User: The phosphohistidine phosphatase SixA from Leptonema illini presents a site where arginines and acidic residues lie beside exposed nonpolar side chains. How can an 89-residue minibinder suit such mixed chemistry?

Target: MKLVLMRHAEAVEVPEKGERALTAKGHRDAEKMGRMLRSSGWQWTEVRSSPVLRARQTAEHIAPLLHTQHRIDPLLQPGVTPEQFLGGLDGLVQSSAQLCIFHMPDIAYVASRLLGIESSHLFFSPGSALAVNMASRGGECIQIFQYQPDFIG

Starting binder: SERKEYEKRLYKAIKEGDIEELKKLIEEAAKKGITLSFELKELLREVAFKKFHEALKTKKNIKAAAELLKAVAKVTDDKHFEKLLKKYV

Predicted starting complex, target first:
């Protein structure tokens, strides 16, 4: 199974009203990342996102490009632990790919658990993604790639 | 309100990248028993981790970034921040 951990794209830090929304750059970067992920040729079962606006907006760019459904998943809200995240992976299709869009620092903690790398060495810039290949039972993960919007141009 | 005043000052300090002001304001609010909003607490976790990561990478301002991480850990109950502090403090 392929798992892609992605931090939502660039969002305003201080909203004028309501929730923090993507910046213009954030919208462009989400589309760029969707095109990059599409180029993998993988079979995508779904795009999961945190329920917060900035993560939903990121997913809305990407799910159509991957020809799959966007599911808002309360599990991915800010504060999710690695244990909670991994517990929510049950029932996934083995020969497919899943994209999960959520937040720093939680995403770094999840990546740290999956790769056995100290979280202080892991940083996800806005819109960046980490793809891993997961064994179905052992929990061992092999990093496939790490990518960010600024590398795409 | 006093909570809203602290939140305005915290947002300004975040925008300015002022680690020392952030730490000061968080500690002052905690002493006064002021509970910050969930959204601001989550932004503070994001910022504190970023500043700590940058400090370790550049080897500059490590003490200040660690003190901010500690202050945020207390008001957000982020147990992972405590693990990071043990390794690098």
């Amino acid at each position: 199974m392929k798992l892609v951990l992605m931090r939502h794209a660039e969002a305003v830090e201080v909203p004028e009203k309501g929730e923090r929304a993507l910046t213009a750059k954030g919208h462009r970067d989400a589309e760029k990342m969707g095109r990059m992920l599409r180029s993998s040729g993988w079979q995508w079962t779904e795009v999961r996102s945190s329920p917060v606006l900035r993560a939903r907006q990121t997913a809305e760019h990407i799910a159509p490009l991957l020809h799959t459904q966007h599911r808002i998943d309360p599990l991915l809200q800010p504060g999710v632990t690695p244990e909670q995240f991994l517990g929510g992976l049950d029932g996934l299709v083995q020969s497919s790919a899943q994209l999960c869009i959520f937040h720093m620092p939680d995403i770094a903690y999840v990546a740290s658990r999956l790769l056995g790398i100290e979280s202080s060495h892991l940083f996800f810039s806005p819109g960046s993604a980490l793809a891993v290949n997961m064994a179905s039972r052992g929990g061992e993960c092999i990093q496939i790639f790490q990518y960010q919007p600024d590398f795409i141009g | 309100s006093e909570r809203k005043e602290y939140e305005k000052r915290l947002y300004k300090a975040i925008k300015e990248g002022d680690i020392e002001e952030l730490k000061k304001l968080i500690e002052e609010a905690a002493k006064k028993g002021i509970t910050l909003s969930f959204e601001l607490k989550e932004l503070l976790r994001e910022v504190a981790f970023k500043k700590f990561h940058e400090a370790l990478k550049t080897k500059k301002n490590i003490k200040a970034a660690a003190e901010l991480l500690k202050a945020v850990a207390k008001v957000t109950d982020d147990k992972h921040f405590e693990k990071l502090l043990k390794k690098y403090v």

Expert: It has to balance charge pairing, packing and the cost of taking polar groups out of water. All structures and binding effects here are computed predictions, not measurements. Each design is built on the current lead and compared with it, and only improvements carry forward.

User: After p.His80Ile, how well does the binder bind?

Expert: Less well, according to the prediction. In binder helix 5, histidine and isoleucine both rest against target Tyr109, so the contacts leave the loss unexplained.

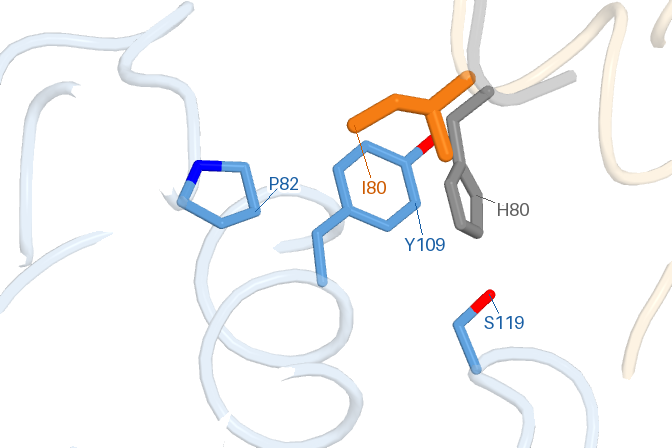
The p.His80Ile edit, old side chain gray and new orange, with target Pro82, Tyr109 and Ser119 in blue. These views use one predicted model apiece and draw its polar contacts as dashes; some don't hold up in repeat predictions, and the text doesn't count them.

User: Does p.Ser37Gln/p.Leu56Val/p.Lys57Gln make it stickier?

Expert: Yes, it is predicted to be stickier and becomes the current lead. Binder loop position 37 still has no lasting contact, while Val56 and Gln57 in helix 3 newly graze target His121. Binder Lys15, Phe49 and Phe52 gain packing against target Glu13, Ser119 and Ser120, respectively. The binder may sit more snugly, though no single edit can be credited.

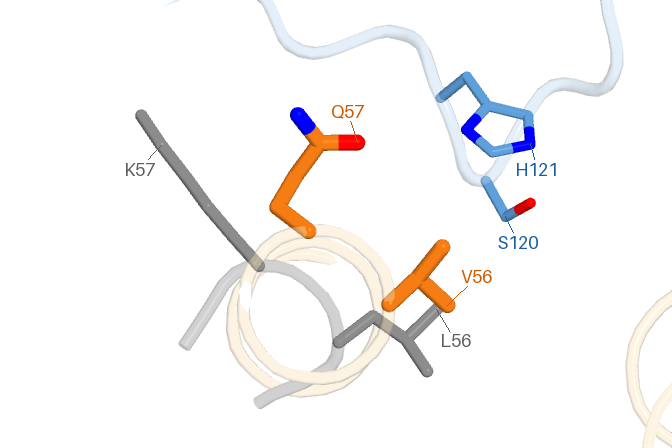
The p.Leu56Val/p.Lys57Gln edits with target Ser120 and His121.

User: Does p.Tyr11Lys/p.Asp78Glu/p.Leu84Met give the target a stronger partner?

Expert: No, a weaker one is predicted. The new side chains keep their respective contacts with target Val14, Tyr109 and Ser120. Binder Lys15 leaves target Glu13, but the cause of the decline is unclear.

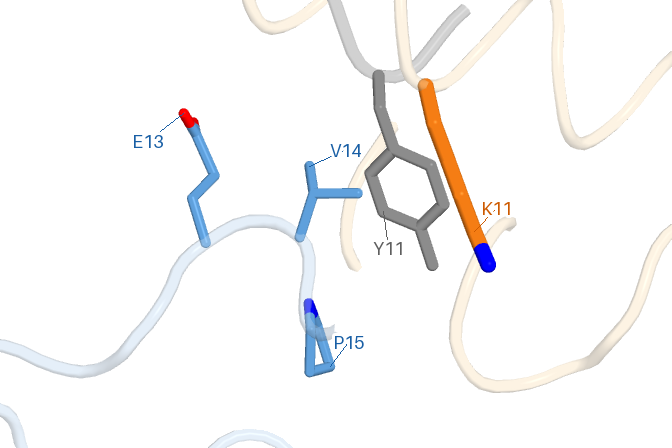
The p.Tyr11Lys edit with target Glu13, Val14 and Pro15.

User: What is the verdict on p.Leu43Glu/p.Lys50Met/p.His80Thr?

Expert: Very unfavourable: predicted binding falls sharply. In the current lead, Leu43 brushes target Glu13 and Arg20, Lys50 lies against target Phe123, and His80 meets target Tyr109. The variant cannot be placed reliably, so its contacts offer no explanation.

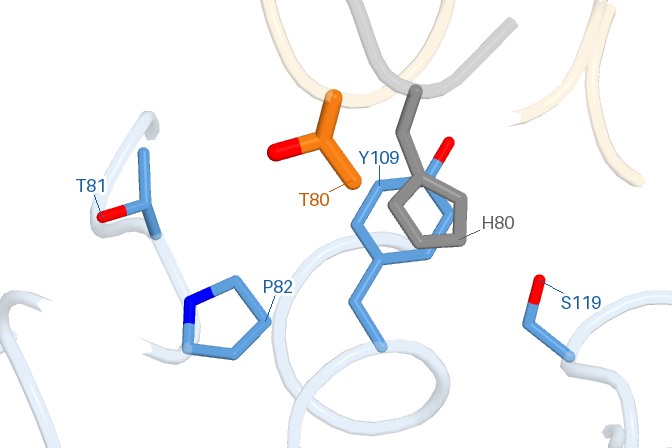
The p.His80Thr edit with target Thr81, Pro82, Tyr109 and Ser119.

User: Should p.Glu42Lys go into affinity maturation?

Expert: No, it severely undermines predicted binding. Glu42 in binder helix 3 rests on target Pro78, whereas the lysine variant finds no convincing placement. With target Arg54 nearby, reversing the charge plausibly introduces repulsion.

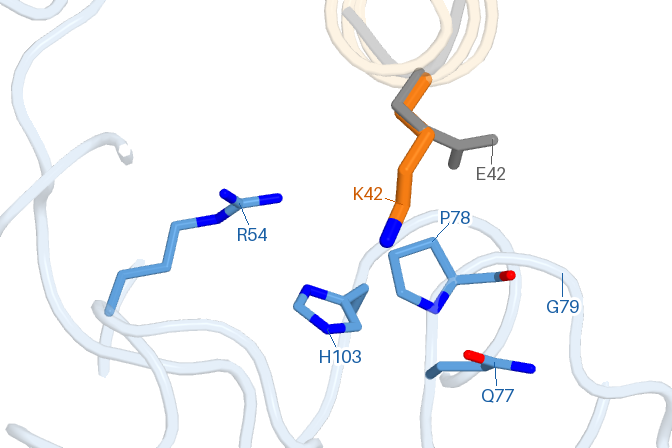
The p.Glu42Lys edit overlaid on the earlier pose, with target Arg54 and Pro78.

User: How well does it bind after p.Phe81Met?

Expert: Better, by prediction, making this the current lead. In binder helix 5, ring packing against target Tyr109 gives way to a hydrogen bond from the Met81 backbone to that tyrosine. A flexible nonpolar side chain may fit here more easily than a rigid ring.

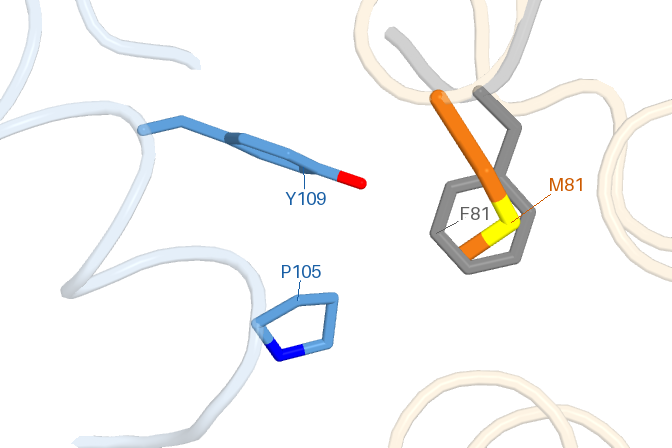
The p.Phe81Met edit with target Pro105 and Tyr109.

User: Is it stickier with p.Glu39Val/p.Glu46Ala/p.Lys87Arg?

Expert: No, it is predicted to be far less sticky, with no dependable bound structure. In the current lead, Glu39 forms a salt bridge with target Arg54, Glu46 with target Arg7 and Arg20, and Lys87 with target Glu118. Arginine preserves the charge at 87, so losing the acids is the likelier cause.

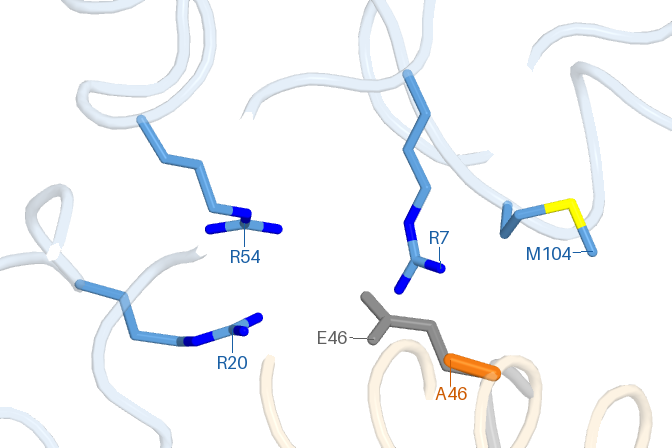
The p.Glu46Ala edit overlaid on the earlier pose, with target Arg7, Arg20 and Arg54.

User: Does p.Glu42Asp/p.Phe49His/p.Lys50Gly make a stronger partner?

Expert: No, the computed partner is weaker. Binder Asp42 gains a salt bridge to target Arg54, and His49 hydrogen-bonds to the target backbone at Ser119 and Leu122. However, His49 loses phenylalanine's packing against target Ala108 and Tyr109, and Gly50 scarcely reaches target Phe123. Lost packing may outweigh the polar gains.

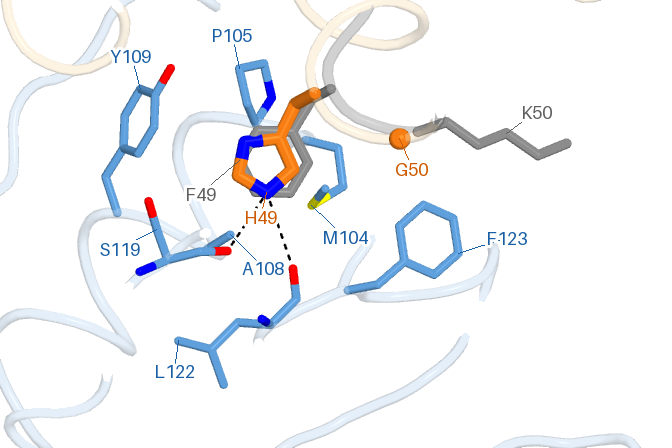
The p.Phe49His/p.Lys50Gly edits with target Ala108, Tyr109, Ser119, Leu122 and Phe123.

User: How would you judge p.Glu42Ile/p.Glu46Ala/p.Leu84Tyr?

Expert: Unfavourably, since predicted binding drops steeply. Binder Glu42 had rested on target Pro78, and Leu84 on target Glu118 and Ser120; the new arrangement is uncertain. Alanine at 46 again cannot pair with target Arg7 and Arg20, making it a suspect, though the other edits may contribute.

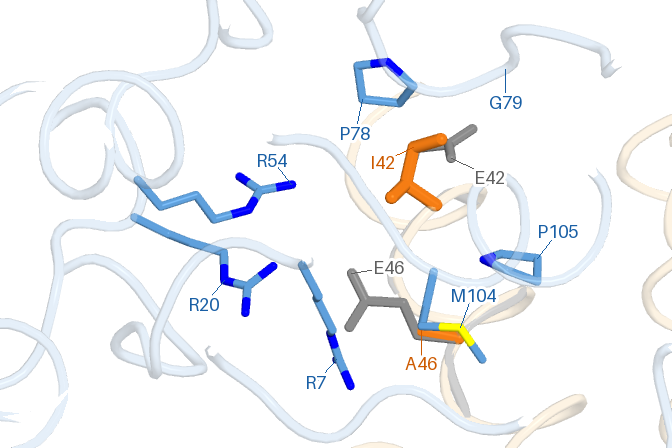
The p.Glu42Ile/p.Glu46Ala edits overlaid on the earlier pose, with target Arg7, Arg20 and Pro78.

User: Does p.Lys8Arg belong in affinity maturation?

Expert: It is optional, as predicted binding is about unchanged, and the current lead keeps lysine. Neither side chain at this helix 1 position steadily engages the target.

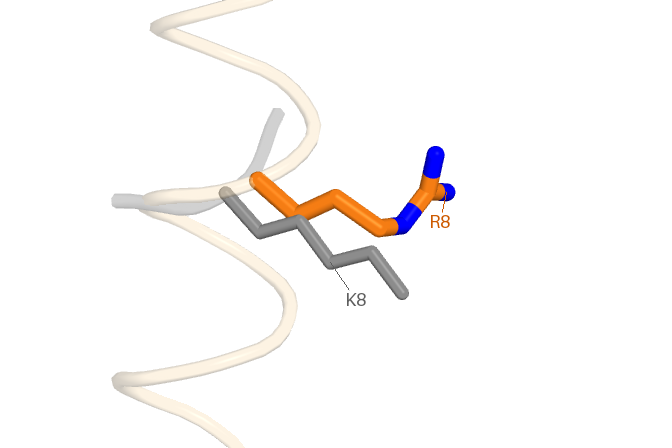
The p.Lys8Arg edit, with no target residue close enough to draw.

User: How does binding fare after p.Tyr11Lys/p.Phe49Trp/p.Met81Asp?

Expert: It is predicted to be much worse. Binder Lys11 still meets target Val14, and Trp49 keeps the old ring's contacts while adding target Ser120. Binder Asp81 hydrogen-bonds to target Tyr109, but binder Asp78 loses its hold on that tyrosine, and binder Glu39 approaches the like-charged target Glu19. Added bulk and charge may shift the interface unfavourably.

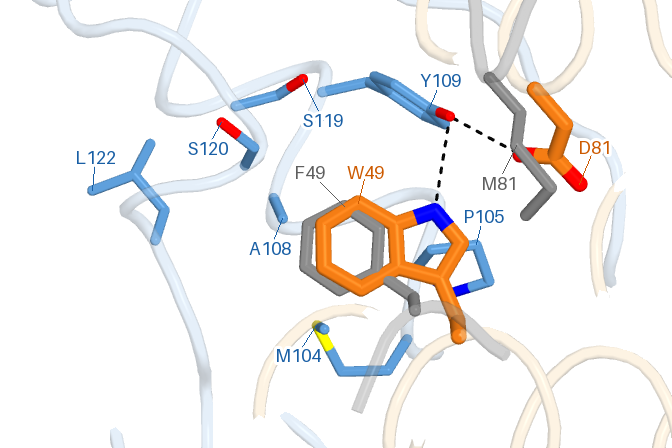
The p.Phe49Trp/p.Met81Asp edits with target Met104, Pro105, Tyr109 and Ser120.

User: Does p.Lys31Glu/p.Asp77Gly/p.Leu85Ala make it stickier?

Expert: Yes, stickier in the prediction, and it becomes the current lead. None of these positions steadily touches the target before or after, so the effect is presumably indirect. Binder Tyr11 gains packing against target Pro15, and binder His80 trades contact with target Pro82 for a hydrogen bond to Ser119. The binder also gives up its Lys15 contact and Met81 backbone bond.

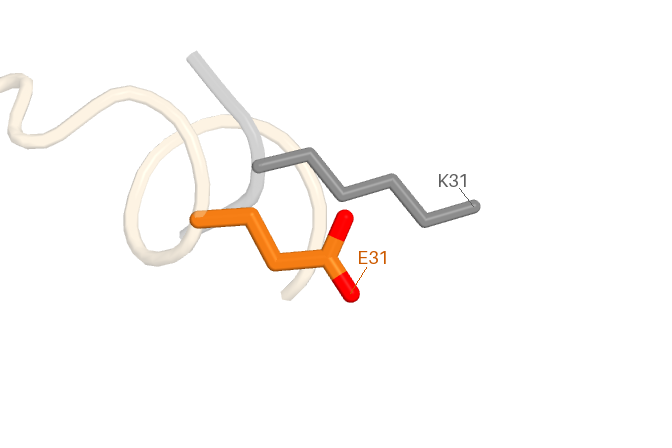
The p.Lys31Glu edit, with no target residue within drawing range.

User: Would p.Arg45Gln give the target a stronger partner?

Expert: No, a far weaker one is expected. In binder helix 3, glutamine keeps the packing against target Pro105 but loses the salt bridge to target Asp106. Other contacts shift too, yet this lone edit suggests that the positive charge matters greatly.

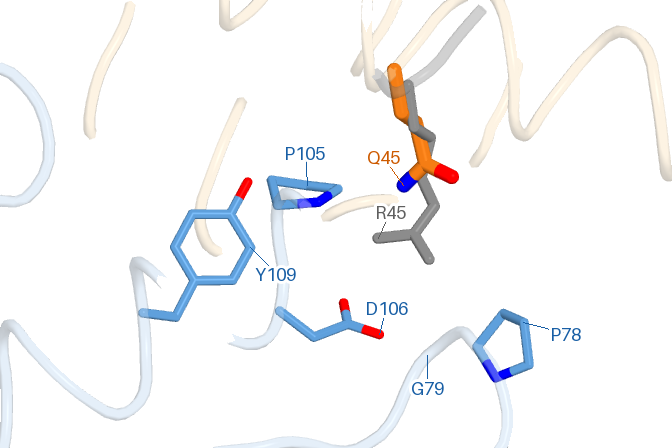
The p.Arg45Gln edit with target Pro105, Asp106 and Tyr109.

User: What verdict does p.Val56Ala/p.Lys87Leu/p.Tyr88Lys get?

Expert: Unfavourable: modelled binding goes down. Target Glu118 loses its salt bridge with binder Lys87, its hydrogen bond with binder Tyr88 and its packing with binder Leu84. Binder Ala56 also falls short of target Ser120 and His121. Releasing that glutamate probably contributes.

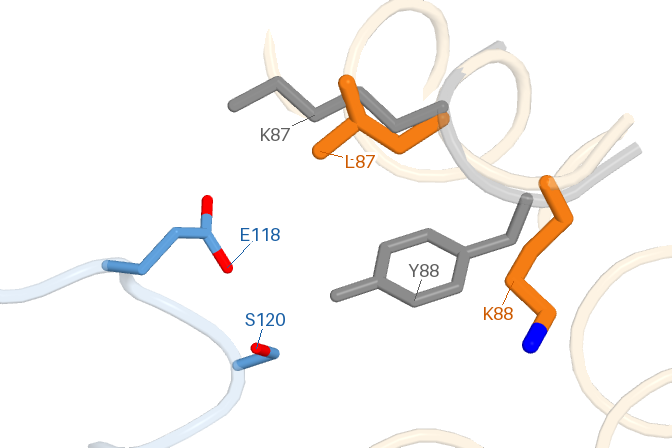
The p.Lys87Leu/p.Tyr88Lys edits with target Glu118 and Ser120.

User: Should affinity maturation include p.Glu31Lys/p.Gln57Lys/p.His80Gln?

Expert: It is optional, with predicted binding about level, so the current lead stays. Binder position 31 remains out of contact, and 57 loses a faint touch on target His121. Binder Gln80 lacks the hydrogen bond to target Ser119 but packs against target Pro82 and Tyr109, while the Met81 backbone bond returns. These changes may offset one another.

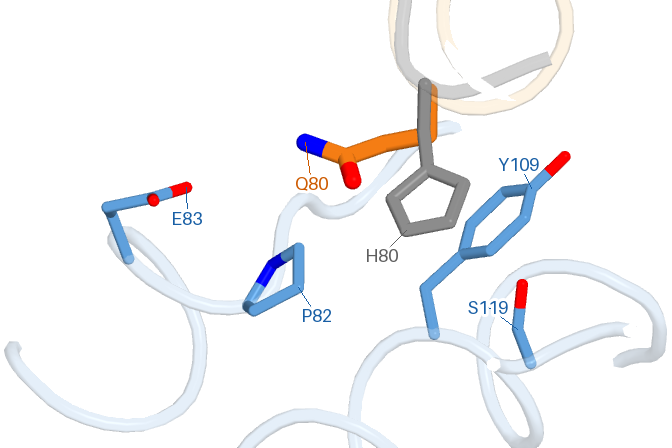
The p.His80Gln edit with target Pro82, Tyr109 and Ser119.

User: After p.Glu46Asp/p.Phe49Tyr/p.Lys87Ala, how well does it bind?

Expert: Less well, as modelled. The shorter binder Asp46 reaches target Arg7 but no longer Arg20, and Ala87 cannot pair with target Glu118. Binder Tyr49 keeps most ring contacts and hydrogen-bonds to the target backbone at Ser119 and Leu122, apparently without compensating.

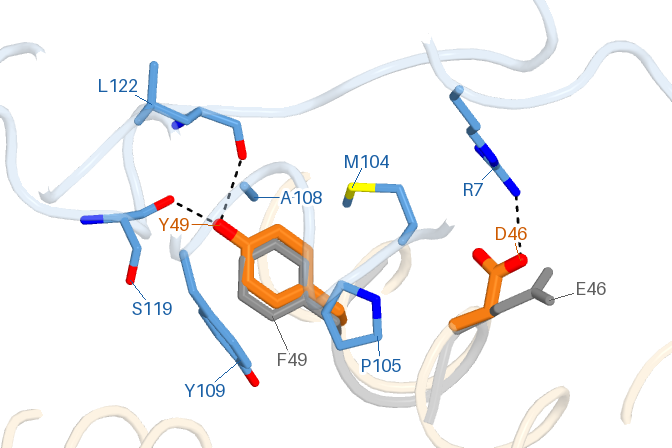
The p.Glu46Asp/p.Phe49Tyr edits with target Arg7, Met104, Ser119 and Leu122.

User: Is p.Leu43Phe/p.Gln57Leu/p.Leu84Met any stickier?

Expert: No, it is computed to be less sticky. Binder Phe43 keeps contact with target Glu13 and adds Arg20, Leu57 leaves target His121, and Met84 shifts from target Glu118 to Ser119 and Ser120. Binder His80 and Tyr88 lose their hydrogen bonds to the target, which may account for the decline.

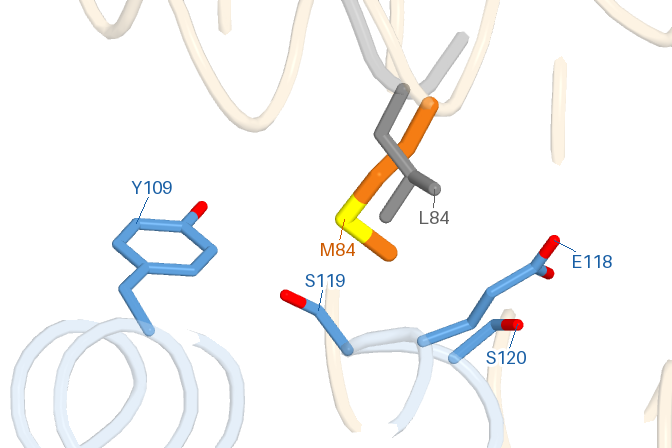
The p.Leu84Met edit with target Glu118, Ser119 and Ser120.

User: Does p.Glu42Asp/p.Arg45Ala/p.Lys87Glu yield a stronger partner?

Expert: No, a much weaker one is predicted. Binder Ala45 forfeits the salt bridge to target Asp106, and binder Glu87 puts negative charge beside target Glu118. New salt bridges from binder Asp42 and Glu46 to target Arg54 apparently cannot make up for this.

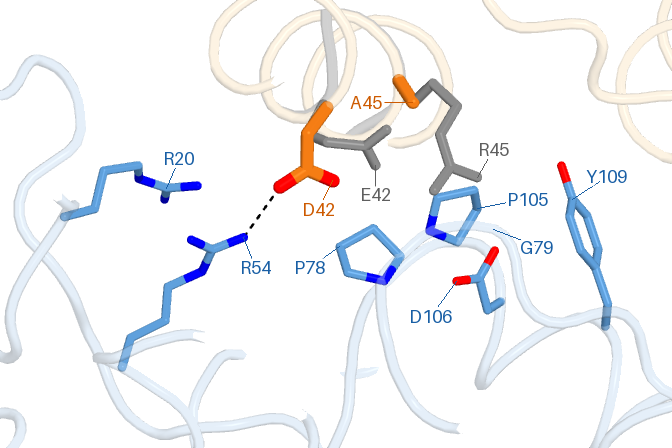
The p.Glu42Asp/p.Arg45Ala edits with target Arg54, Pro78, Pro105 and Asp106.

User: Which design is best overall, and what does this target want?

Expert: The best carries p.Lys31Glu/p.Ser37Gln/p.Leu56Val/p.Lys57Gln/p.Asp77Gly/p.Phe81Met/p.Leu85Ala. It is predicted to bind far better than the start, with a confidently modelled interface.

Final binder: SERKEYEKRLYKAIKEGDIEELKKLIEEAAEKGITLQFELKELLREVAFKKFHEAVQTKKNIKAAAELLKAVAKVTGDKHMEKLAKKYV

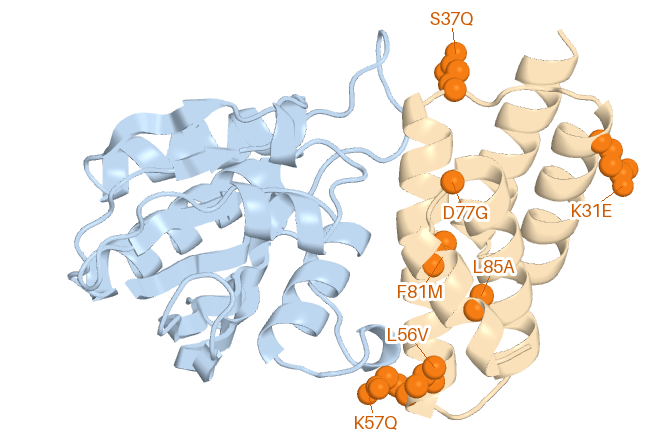
The final complex, with the target pale blue, the binder pale orange and side chains changed from the start as orange spheres.

The predictions favor complementary charges along binder helix 3: Arg45 for target Asp106, Glu46 with the reach for both target Arg7 and Arg20, and Glu39 for target Arg54, alongside Glu42 against target Pro78. Single edits support the choices at 42 and 45, while evidence for the others comes from combinations.

They also favor binder Phe49 on the target's Met104, Pro105, Ala108 and Tyr109 patch, with binder Lys50 and His53 against target Phe123. Binder Asp78 and His80 engage target Tyr109, and flexible methionine is preferred to phenylalanine at 81. Around target Glu118, the binder's Leu84 supplies packing, Lys87 positive charge and Tyr88 a hydrogen bond.

The predictions disfavor lysine at 42, isoleucine at 80 and a neutral residue at 45, as well as combinations that shorten Glu46, replace Phe49 or remove the positive charge at 87. The predicted gains come from preserving this core and adjusting the positions around it.